Q: The target is the type II secretion system pilot lipoprotein GspS from Yersinia: MRLRQAKIIILLTPFFWGCQLNNKNGIDDKFKVEKITALTSGILFLKENCKTEKLPNEREIINTAMRMITKNEIDVSNELHTHIATLTKIRYEEIKSNKKETKIKCRELESIMAPFLSKTGS

The starting nanobody, numbered sequentially rather than by an antibody scheme, is: QWQLVESGGGLVQAGGSLRLSCTASGFPFQSLGMGWYRQTAGNEREWVAFIKDGGSTDYADSVKGRFTISRDNAKNTVYLQMNSLKPEDTAVYYCAAGVGGRYRDTGNLAYWGQGTPVTVSS

This is the structural model for those sequences.
């Protein structure tokens, strides 16, 4: 699926895809937060509004995403985790505020999240 | 708990200037993009300007060269400097906060201030 078509459900910012280099340890917290909160907010929407089954909890999402970004198992500080949770709530409300029908949002999010969900092992 | 408060609106003659402020509380301001939007009677809210968390800016064509958005992270405040005001700039001005990249479409934003009215007389 092409990401150029401004679909609300893709939830990927330009920063999430284009400008971040380097998957090594030392990737700045902003890049990590943007990638992770796109995932956590979309999956939270699936849980709360779509009845999608077997979805990972927030900790599993963060751990899987960090492994993919850094290629390592990295402990997320309590401060960073709290920051992620706060931005997740903000992004979740952005998804809900979009006028597109909930059924359409659910279908698109399930499709977009499927590759990531296959990596969580739940 | 999360709050956006606009100030600085008022009555000004055409050709004049006005500076709007929006202070955020409870938000992780350094990680947010902030935008200004305006609404005239009988119309939908329209995007005016946006500043990303990294400081890059974007403007609607109708205000380019006349309006400047800026942010002060130490004060959790975003500003809109409005110069060369025209009667068609008359509107209620709202600030909004977001994390996603689709700030031009008001339907993608969930957190708004209460608005500050601006009247530009001829």
């Amino acid at each position: 699926m092409r990401l150029r078509q401004a679909k609300i459900i893709i939830l990927l910012t330009p920063f999430f895809w284009g400008c971040q280099l380097n998957n090594k340890n030392g990737i700045d917290d902003k890049f990590k937060v943007e990638k992770i909160t796109a995932l956590t907010s979309g999956i939270l929407f699936l849980k709360e509004n779509c009845k999608t089954e077997k979805l990972p909890n927030e900790r599993e999402i963060i751990n899987t995403a960090m492994r993919m970004i850094t290629k390592n198992e990295i402990d997320v500080s309590n401060e960073l985790h709290t920051h992620i949770a706060t931005l997740t709530k903000i992004r979740y409300e952005e998804i809900k505020s979009n006028k597109k029908e909930t059924k359409i949002k659910c279908r698109e999010l399930e499709s977009i999240m499927a590759p990531f969900l296959s990596k969580t092992g739940s | 708990q999360w709050q956006l408060v606009e100030s600085g609106g008022g009555l000004v003659q055409a050709g004049g200037s006005l500076r709007l402020s929006c202070t955020a509380s409870g938000f992780p301001f350094q990680s947010l993009g902030m935008g200004w939007y305006r609404q005239t009677a009988g119309n939908e809210r329209e995007w005016v300007a946006f500043i990303k968390d990294g400081g890059s800016t974007d403007y609607a064509d109708s205000v380019k060269g006349r309006f400047t958005i800026s942010r002060d992270n130490a004060k959790n405040t975003v500003y809109l400097q409005m110069n060369s005001l025209k009667p068609e700039d008359t509107a209620v001005y709202y600030c909004a906060a977001g994390v996603g990249g689709r700030y031009r479409d008001t339907g993608n934003l969930a957190y708004w201030g209460q608005g500050t009215p601006v009247t530009v007389s001829s």

A: All structures and binding outcomes here are computed predictions, not measurements.

Q: In the first round, does the binder's D53→S make it bind more tightly or more loosely?

A: Far more loosely, by prediction. D53, in CDR2, only grazes the target's K30, yet with serine the binder has no reliable placement. So faint a contact does not explain the drop.

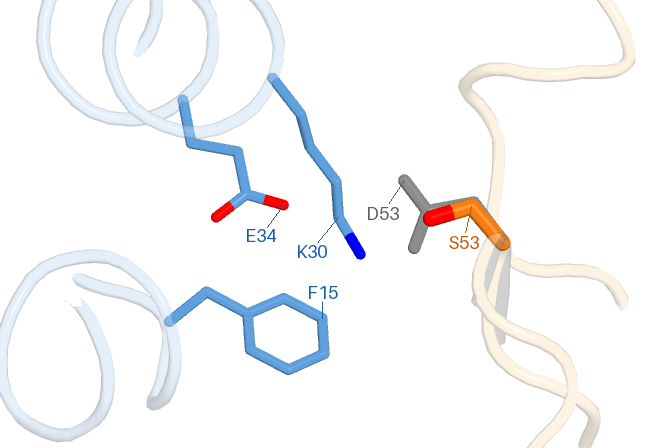
D53→S, with the old side chain in gray, the new one in orange, and target residues F15, K30 and E34 in blue. Each close-up shows one of several predicted models, with close polar atoms joined by dashes; the discussion ignores those that don't recur across predictions.

Q: Is the effect of G101→Y on affinity positive, negative or null?

A: Negative, as modelled. This CDR3 glycine has no lasting target contact, and the variant's position on the target is uncertain. The loop may need glycine's flexibility or small size.

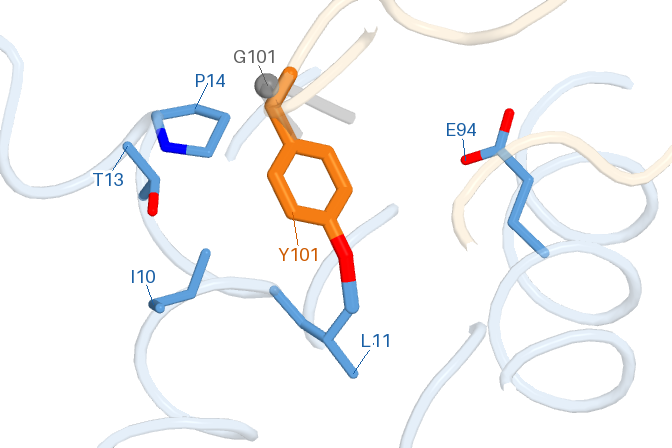
G101→Y, with target residues I10, L11, T13, P14 and E94.

Q: Does the S31→R variant outperform the best design so far?

A: No, it is predicted to fall far short. S31, in CDR1, hydrogen-bonds to the target's H83 and rests against L87. Arginine yields no convincing complex, perhaps because a long, charged side chain suits this partly hydrophobic patch poorly.

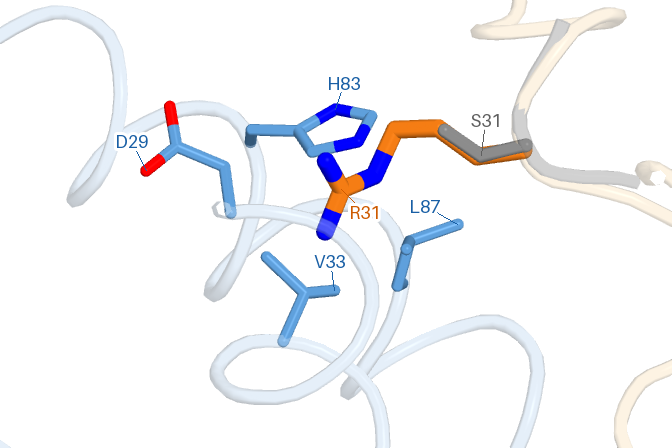
S31→R, with target residues D29, V33, H83 and L87.

Q: Tell me whether N108→R and L109→T together affect binding.

A: They seem to: predicted binding weakens sharply. In CDR3, N108 hydrogen-bonds to the target's N98, while L109 brushes the target's S97. The variant cannot be placed with confidence, and the effects of the two substitutions cannot be separated.

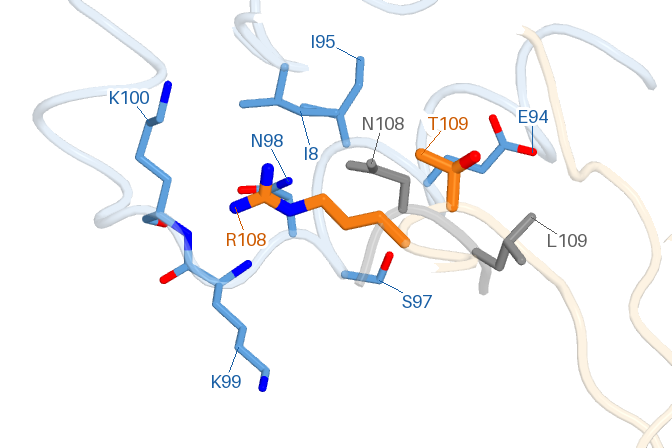
N108→R and L109→T, with target residues E94, S97, N98 and K99.

Q: Does binding survive R102→Y intact?

A: No, it is expected to weaken. R102, in CDR3, lies against the target's K7 and I8 and hydrogen-bonds to the K7 backbone. Tyrosine leaves the binding mode unresolved, so a rigid ring may fit less well than a flexible chain.

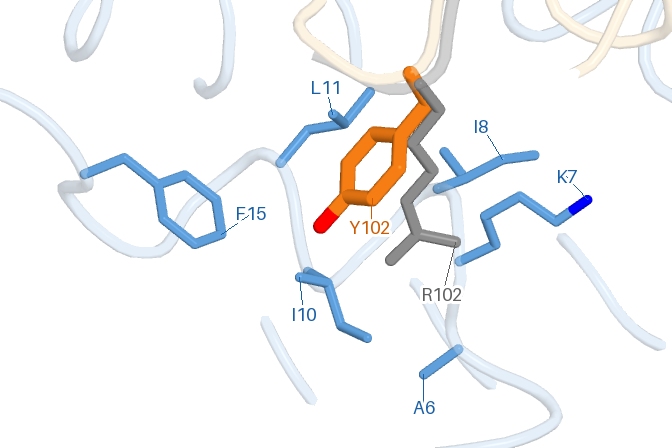
R102→Y, with target residues K7, I8, I10 and L11.

Q: Does Y111→N tighten or loosen binding?

A: It loosens predicted binding greatly. Y111, in CDR3, sits against the target's I90 and E93, and no dependable complex emerges with asparagine. The small amide probably cannot cover the surface that the ring does.

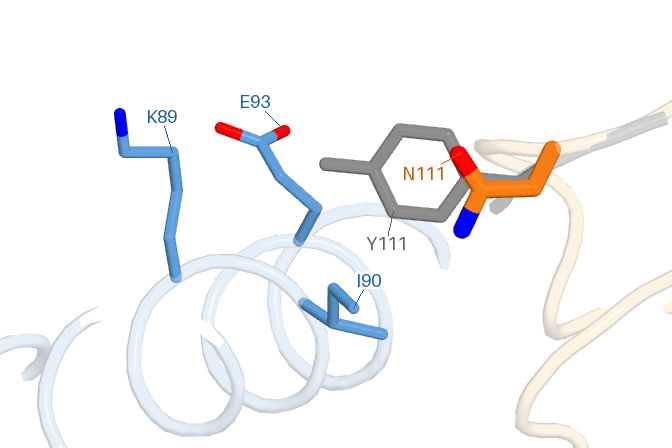
Y111→N, with target residues K89, I90 and E93.

Q: What is the effect of L32→M on affinity?

A: Strongly negative, as computed. L32, in CDR1, only skims the target's L87 and I90, and the methionine variant finds no clear placement. Those slight contacts leave the loss unexplained.

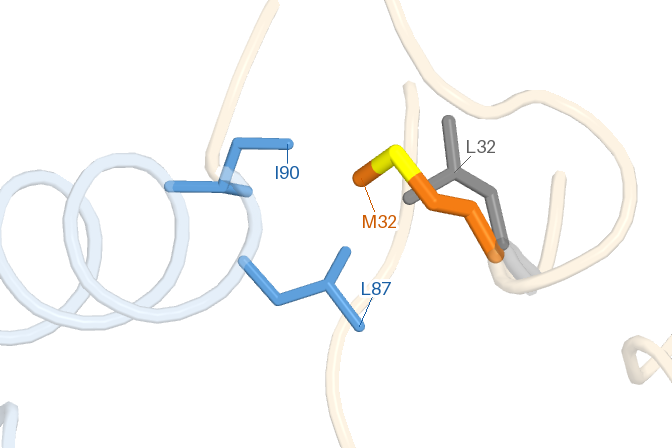
L32→M, with target residues L87 and I90.

Q: Does a variant with S31→Y and G107→D outperform the starting design?

A: Yes, it is predicted to bind better, and both substitutions carry forward. Y31 gives up serine's hydrogen bond but spreads across the target's K30, V33, H83 and L87. In CDR3, D107 keeps glycine's backbone hydrogen bonds to the target's S97 and N98, and adds packing and a salt bridge with K99. The broader ring, the charge pairing or both could be responsible.

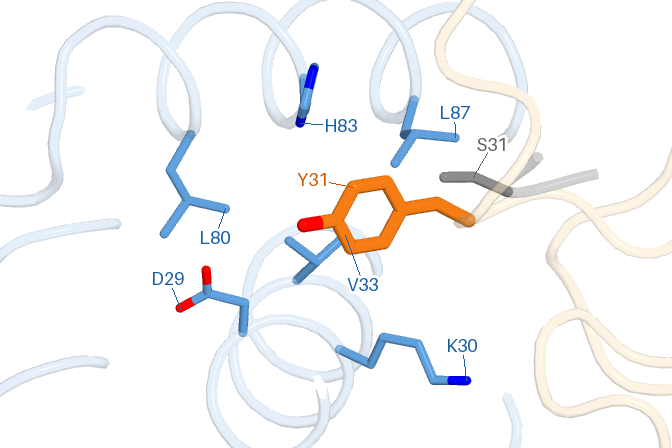
S31→Y, with target residues K30, V33, H83 and L87.

Q: Tell me whether G98→A affects binding.

A: It seems to: modelled binding improves, and the alanine stays. This CDR3 position barely reaches the target's E94 before or after, so contacts do not explain the gain. Alanine may steady the loop by restricting its backbone.

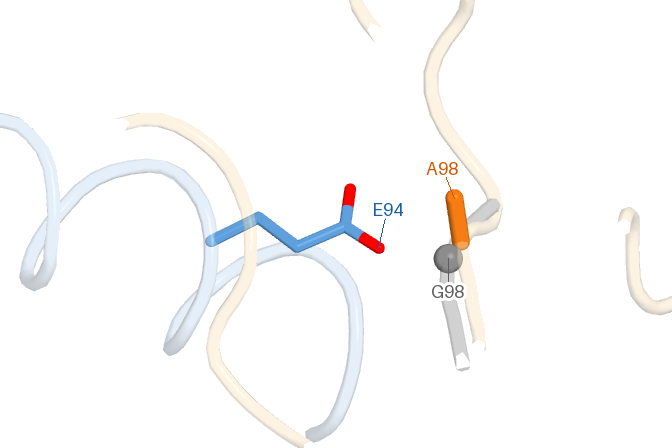
G98→A, with target residue E94.

Q: Does binding come through R102→Q intact?

A: Yes, predicted binding is about the same, and the design keeps arginine. In the best design so far, R102 only brushes the target's Q5 and I8, while glutamine leans on I10 and L11. The positive charge appears dispensable in this background.

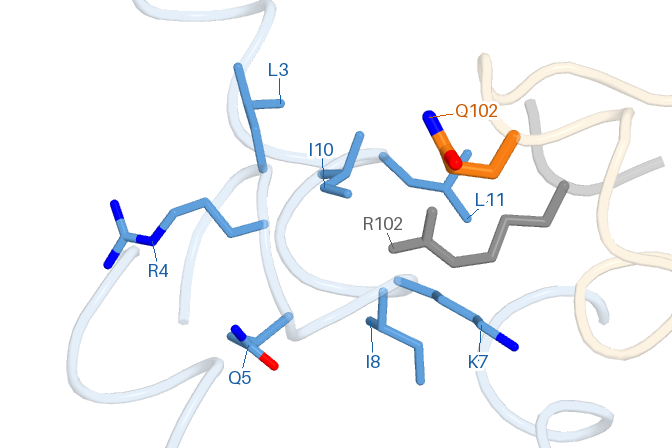
R102→Q, with target residues Q5, I8, I10 and L11.

Q: Made on the best design so far, does D53→S give tighter or looser binding?

A: Tighter, by prediction, so it is kept. A backbone hydrogen bond to the target's K30 gives way to packing against that residue. Elsewhere, binder W2 loses contact with target K89, and binder L109 loses its backbone hydrogen bond to target S97. These changes do not readily explain a gain. The same substitution does far worse in the first round, so its effect evidently depends on the substitutions adopted since.

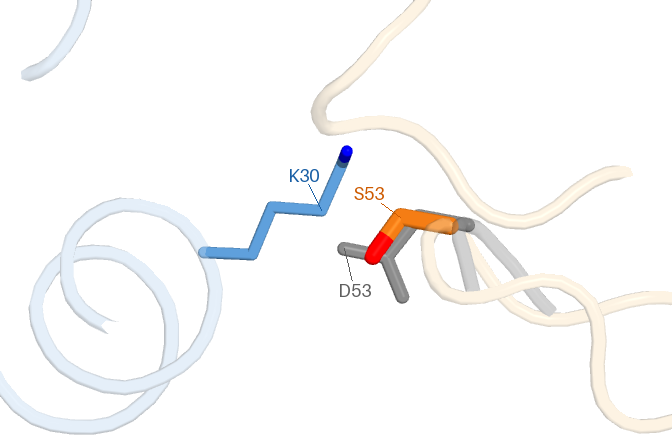
D53→S, with target residue K30.

Q: Is V99→E positive, negative or neutral for affinity?

A: Strongly negative, in the prediction. V99, in CDR3, nestles against the target's L87, I90 and R91, and its backbone hydrogen-bonds to E94. Glutamate gives no trustworthy complex, plausibly because it puts a negative charge on a largely hydrophobic surface beside another glutamate.

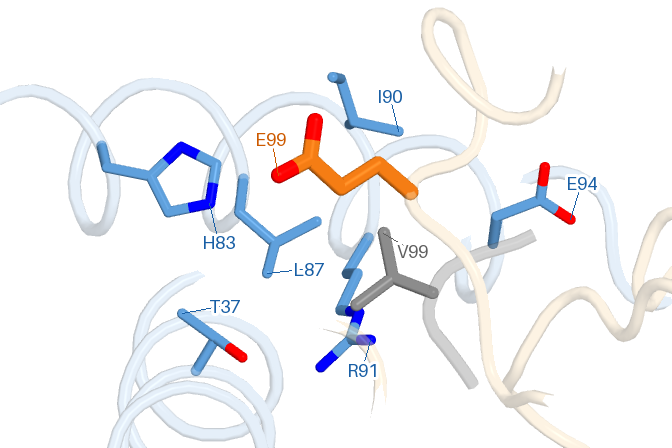
V99→E, with target residues L87, I90, R91 and E94.

Q: Does G100→A with D107→R outperform the best design so far?

A: No, it is predicted to do far worse. Binder G100 makes a backbone hydrogen bond to target E94, whereas alanine only grazes I90 and E94. Binder D107 holds the target's S97, N98 and K99, whereas arginine just reaches N23, and the whole nanobody sits differently. Crowding at position 100 or repulsion from the target's K99 could each contribute.

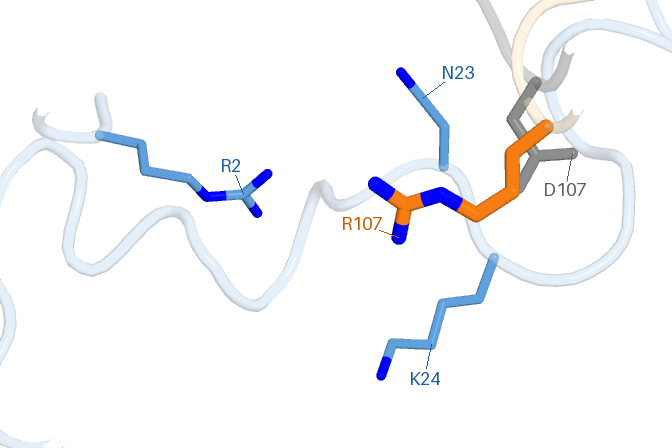
D107→R, with target residues R2, N23 and K24.

Q: Tell me whether T106→P affects binding.

A: It does not appear to in the prediction, and threonine stays. Neither residue makes lasting target contact from this CDR3 position. Binder L109 regains its backbone hydrogen bond to target S97, without evident benefit.

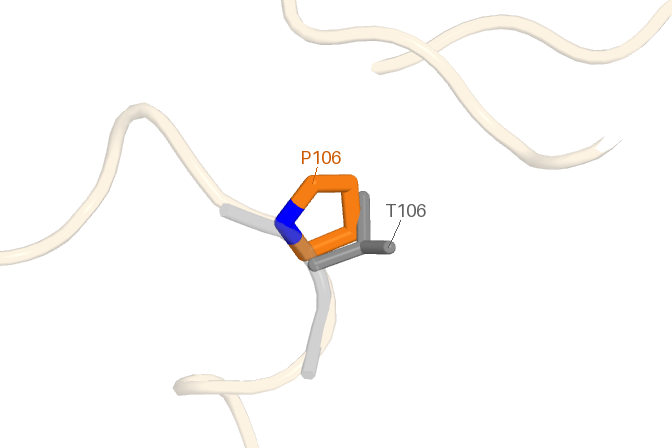
T106→P, with no target residue close enough to draw.

Q: Does binding survive P28→T intact?

A: No, computed binding weakens greatly. P28, in CDR1, rests on the target's H83, T86 and L87. Threonine keeps only H83, although binder L32 now settles against target L87. Proline's ring probably fits this helix face and may also hold the loop in shape.

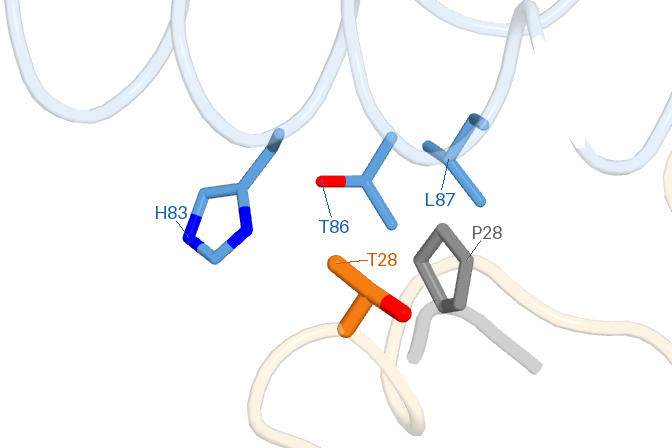
P28→T, with target residues H83, T86 and L87.

Q: With G100→S and N108→S, is binding tighter or looser?

A: Much looser, as modelled. S100 keeps the backbone hydrogen bond to the target's E94 and adds one from its side chain, but S108 loses the bond to target N98 and merely skims K30. The binder shifts, and its P28 leaves target H83. The added bond does not rescue the pair, though neither substitution can be blamed alone.

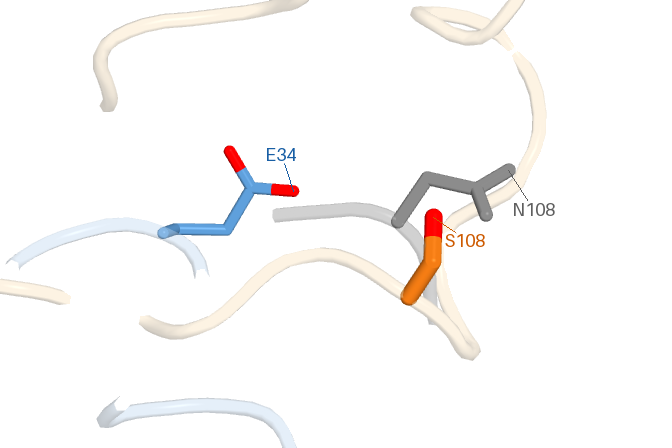
N108→S, with target residue E34.

Q: Is the effect of Y31→L positive, negative or null?

A: Negative for predicted affinity. Leucine keeps the target's H83 and L87 but loses tyrosine's contacts with D29, K30 and V33, and binder P28 also loses target H83. This suggests that the ring's value lies in spanning both helical stretches.

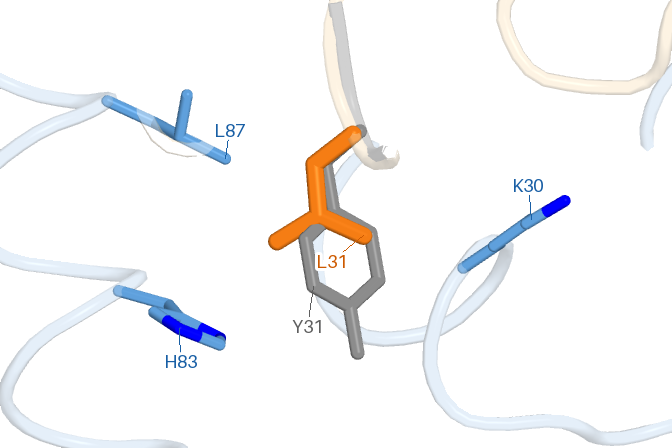
Y31→L, with target residues K30, H83 and L87.

Q: Does the N108→D variant outperform the best design so far?

A: No, its expected binding is far weaker. N108 hydrogen-bonds to the target's N98, and aspartate leaves the binder without a reliable placement. Though similar in size, aspartate lacks the amide's hydrogen-bond donor and brings a negative charge near the target's E94, and either could matter.

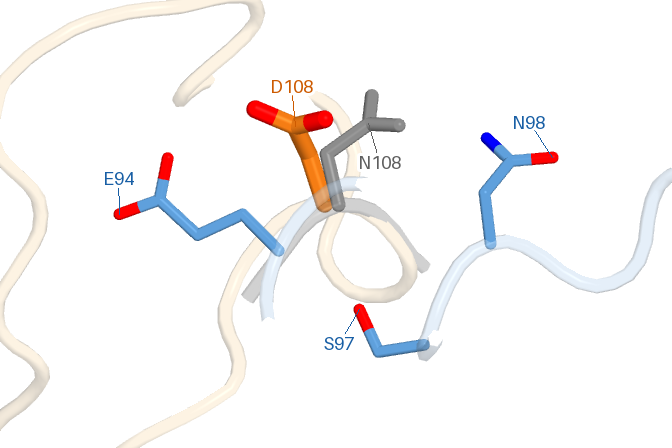
N108→D, with target residues E94, S97 and N98.

Q: Which design ranks best overall?

A: The one carrying S31→Y, D53→S, G98→A and G107→D. It is predicted to bind far better than the start, with moderate confidence in its interface. Its sequence is: QWQLVESGGGLVQAGGSLRLSCTASGFPFQYLGMGWYRQTAGNEREWVAFIKSGGSTDYADSVKGRFTISRDNAKNTVYLQMNSLKPEDTAVYYCAAAVGGRYRDTDNLAYWGQGTPVTVSS

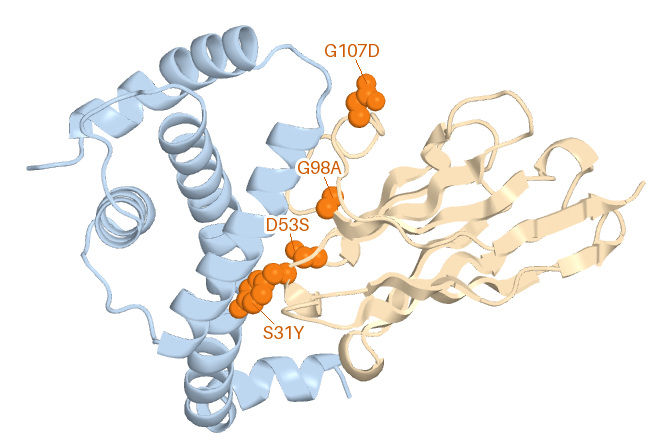
The whole final complex, with the target in pale blue, the binder in pale orange, and side chains that differ from the start as orange spheres.

Q: What does this target want from a binder?

A: The predictions favor close packing along the target's helix from H83 to E94. The binder supplies it with proline at 28, a compact hydrophobic valine at 99, tyrosine at 111, and a tyrosine at 31 that also reaches the target's D29, K30 and V33.

They also favor polar anchors: backbone hydrogen bonds from binder V99 and G100 to target E94, and asparagine at 108 facing target N98. Aspartate at 107 sits beside target K99, though its own contribution is never isolated. Alanine is preferred to glycine at binder position 98, and serine at 53 helps only in the later background. Glutamine at 102 and proline at 106 are tolerated.

In the binder, the predictions disfavor arginine or leucine at 31, negative charge at 99 or 108, small polar replacements at 28 or 111, tyrosine at 101 or 102, and methionine at 32, even though that position hardly touches the target.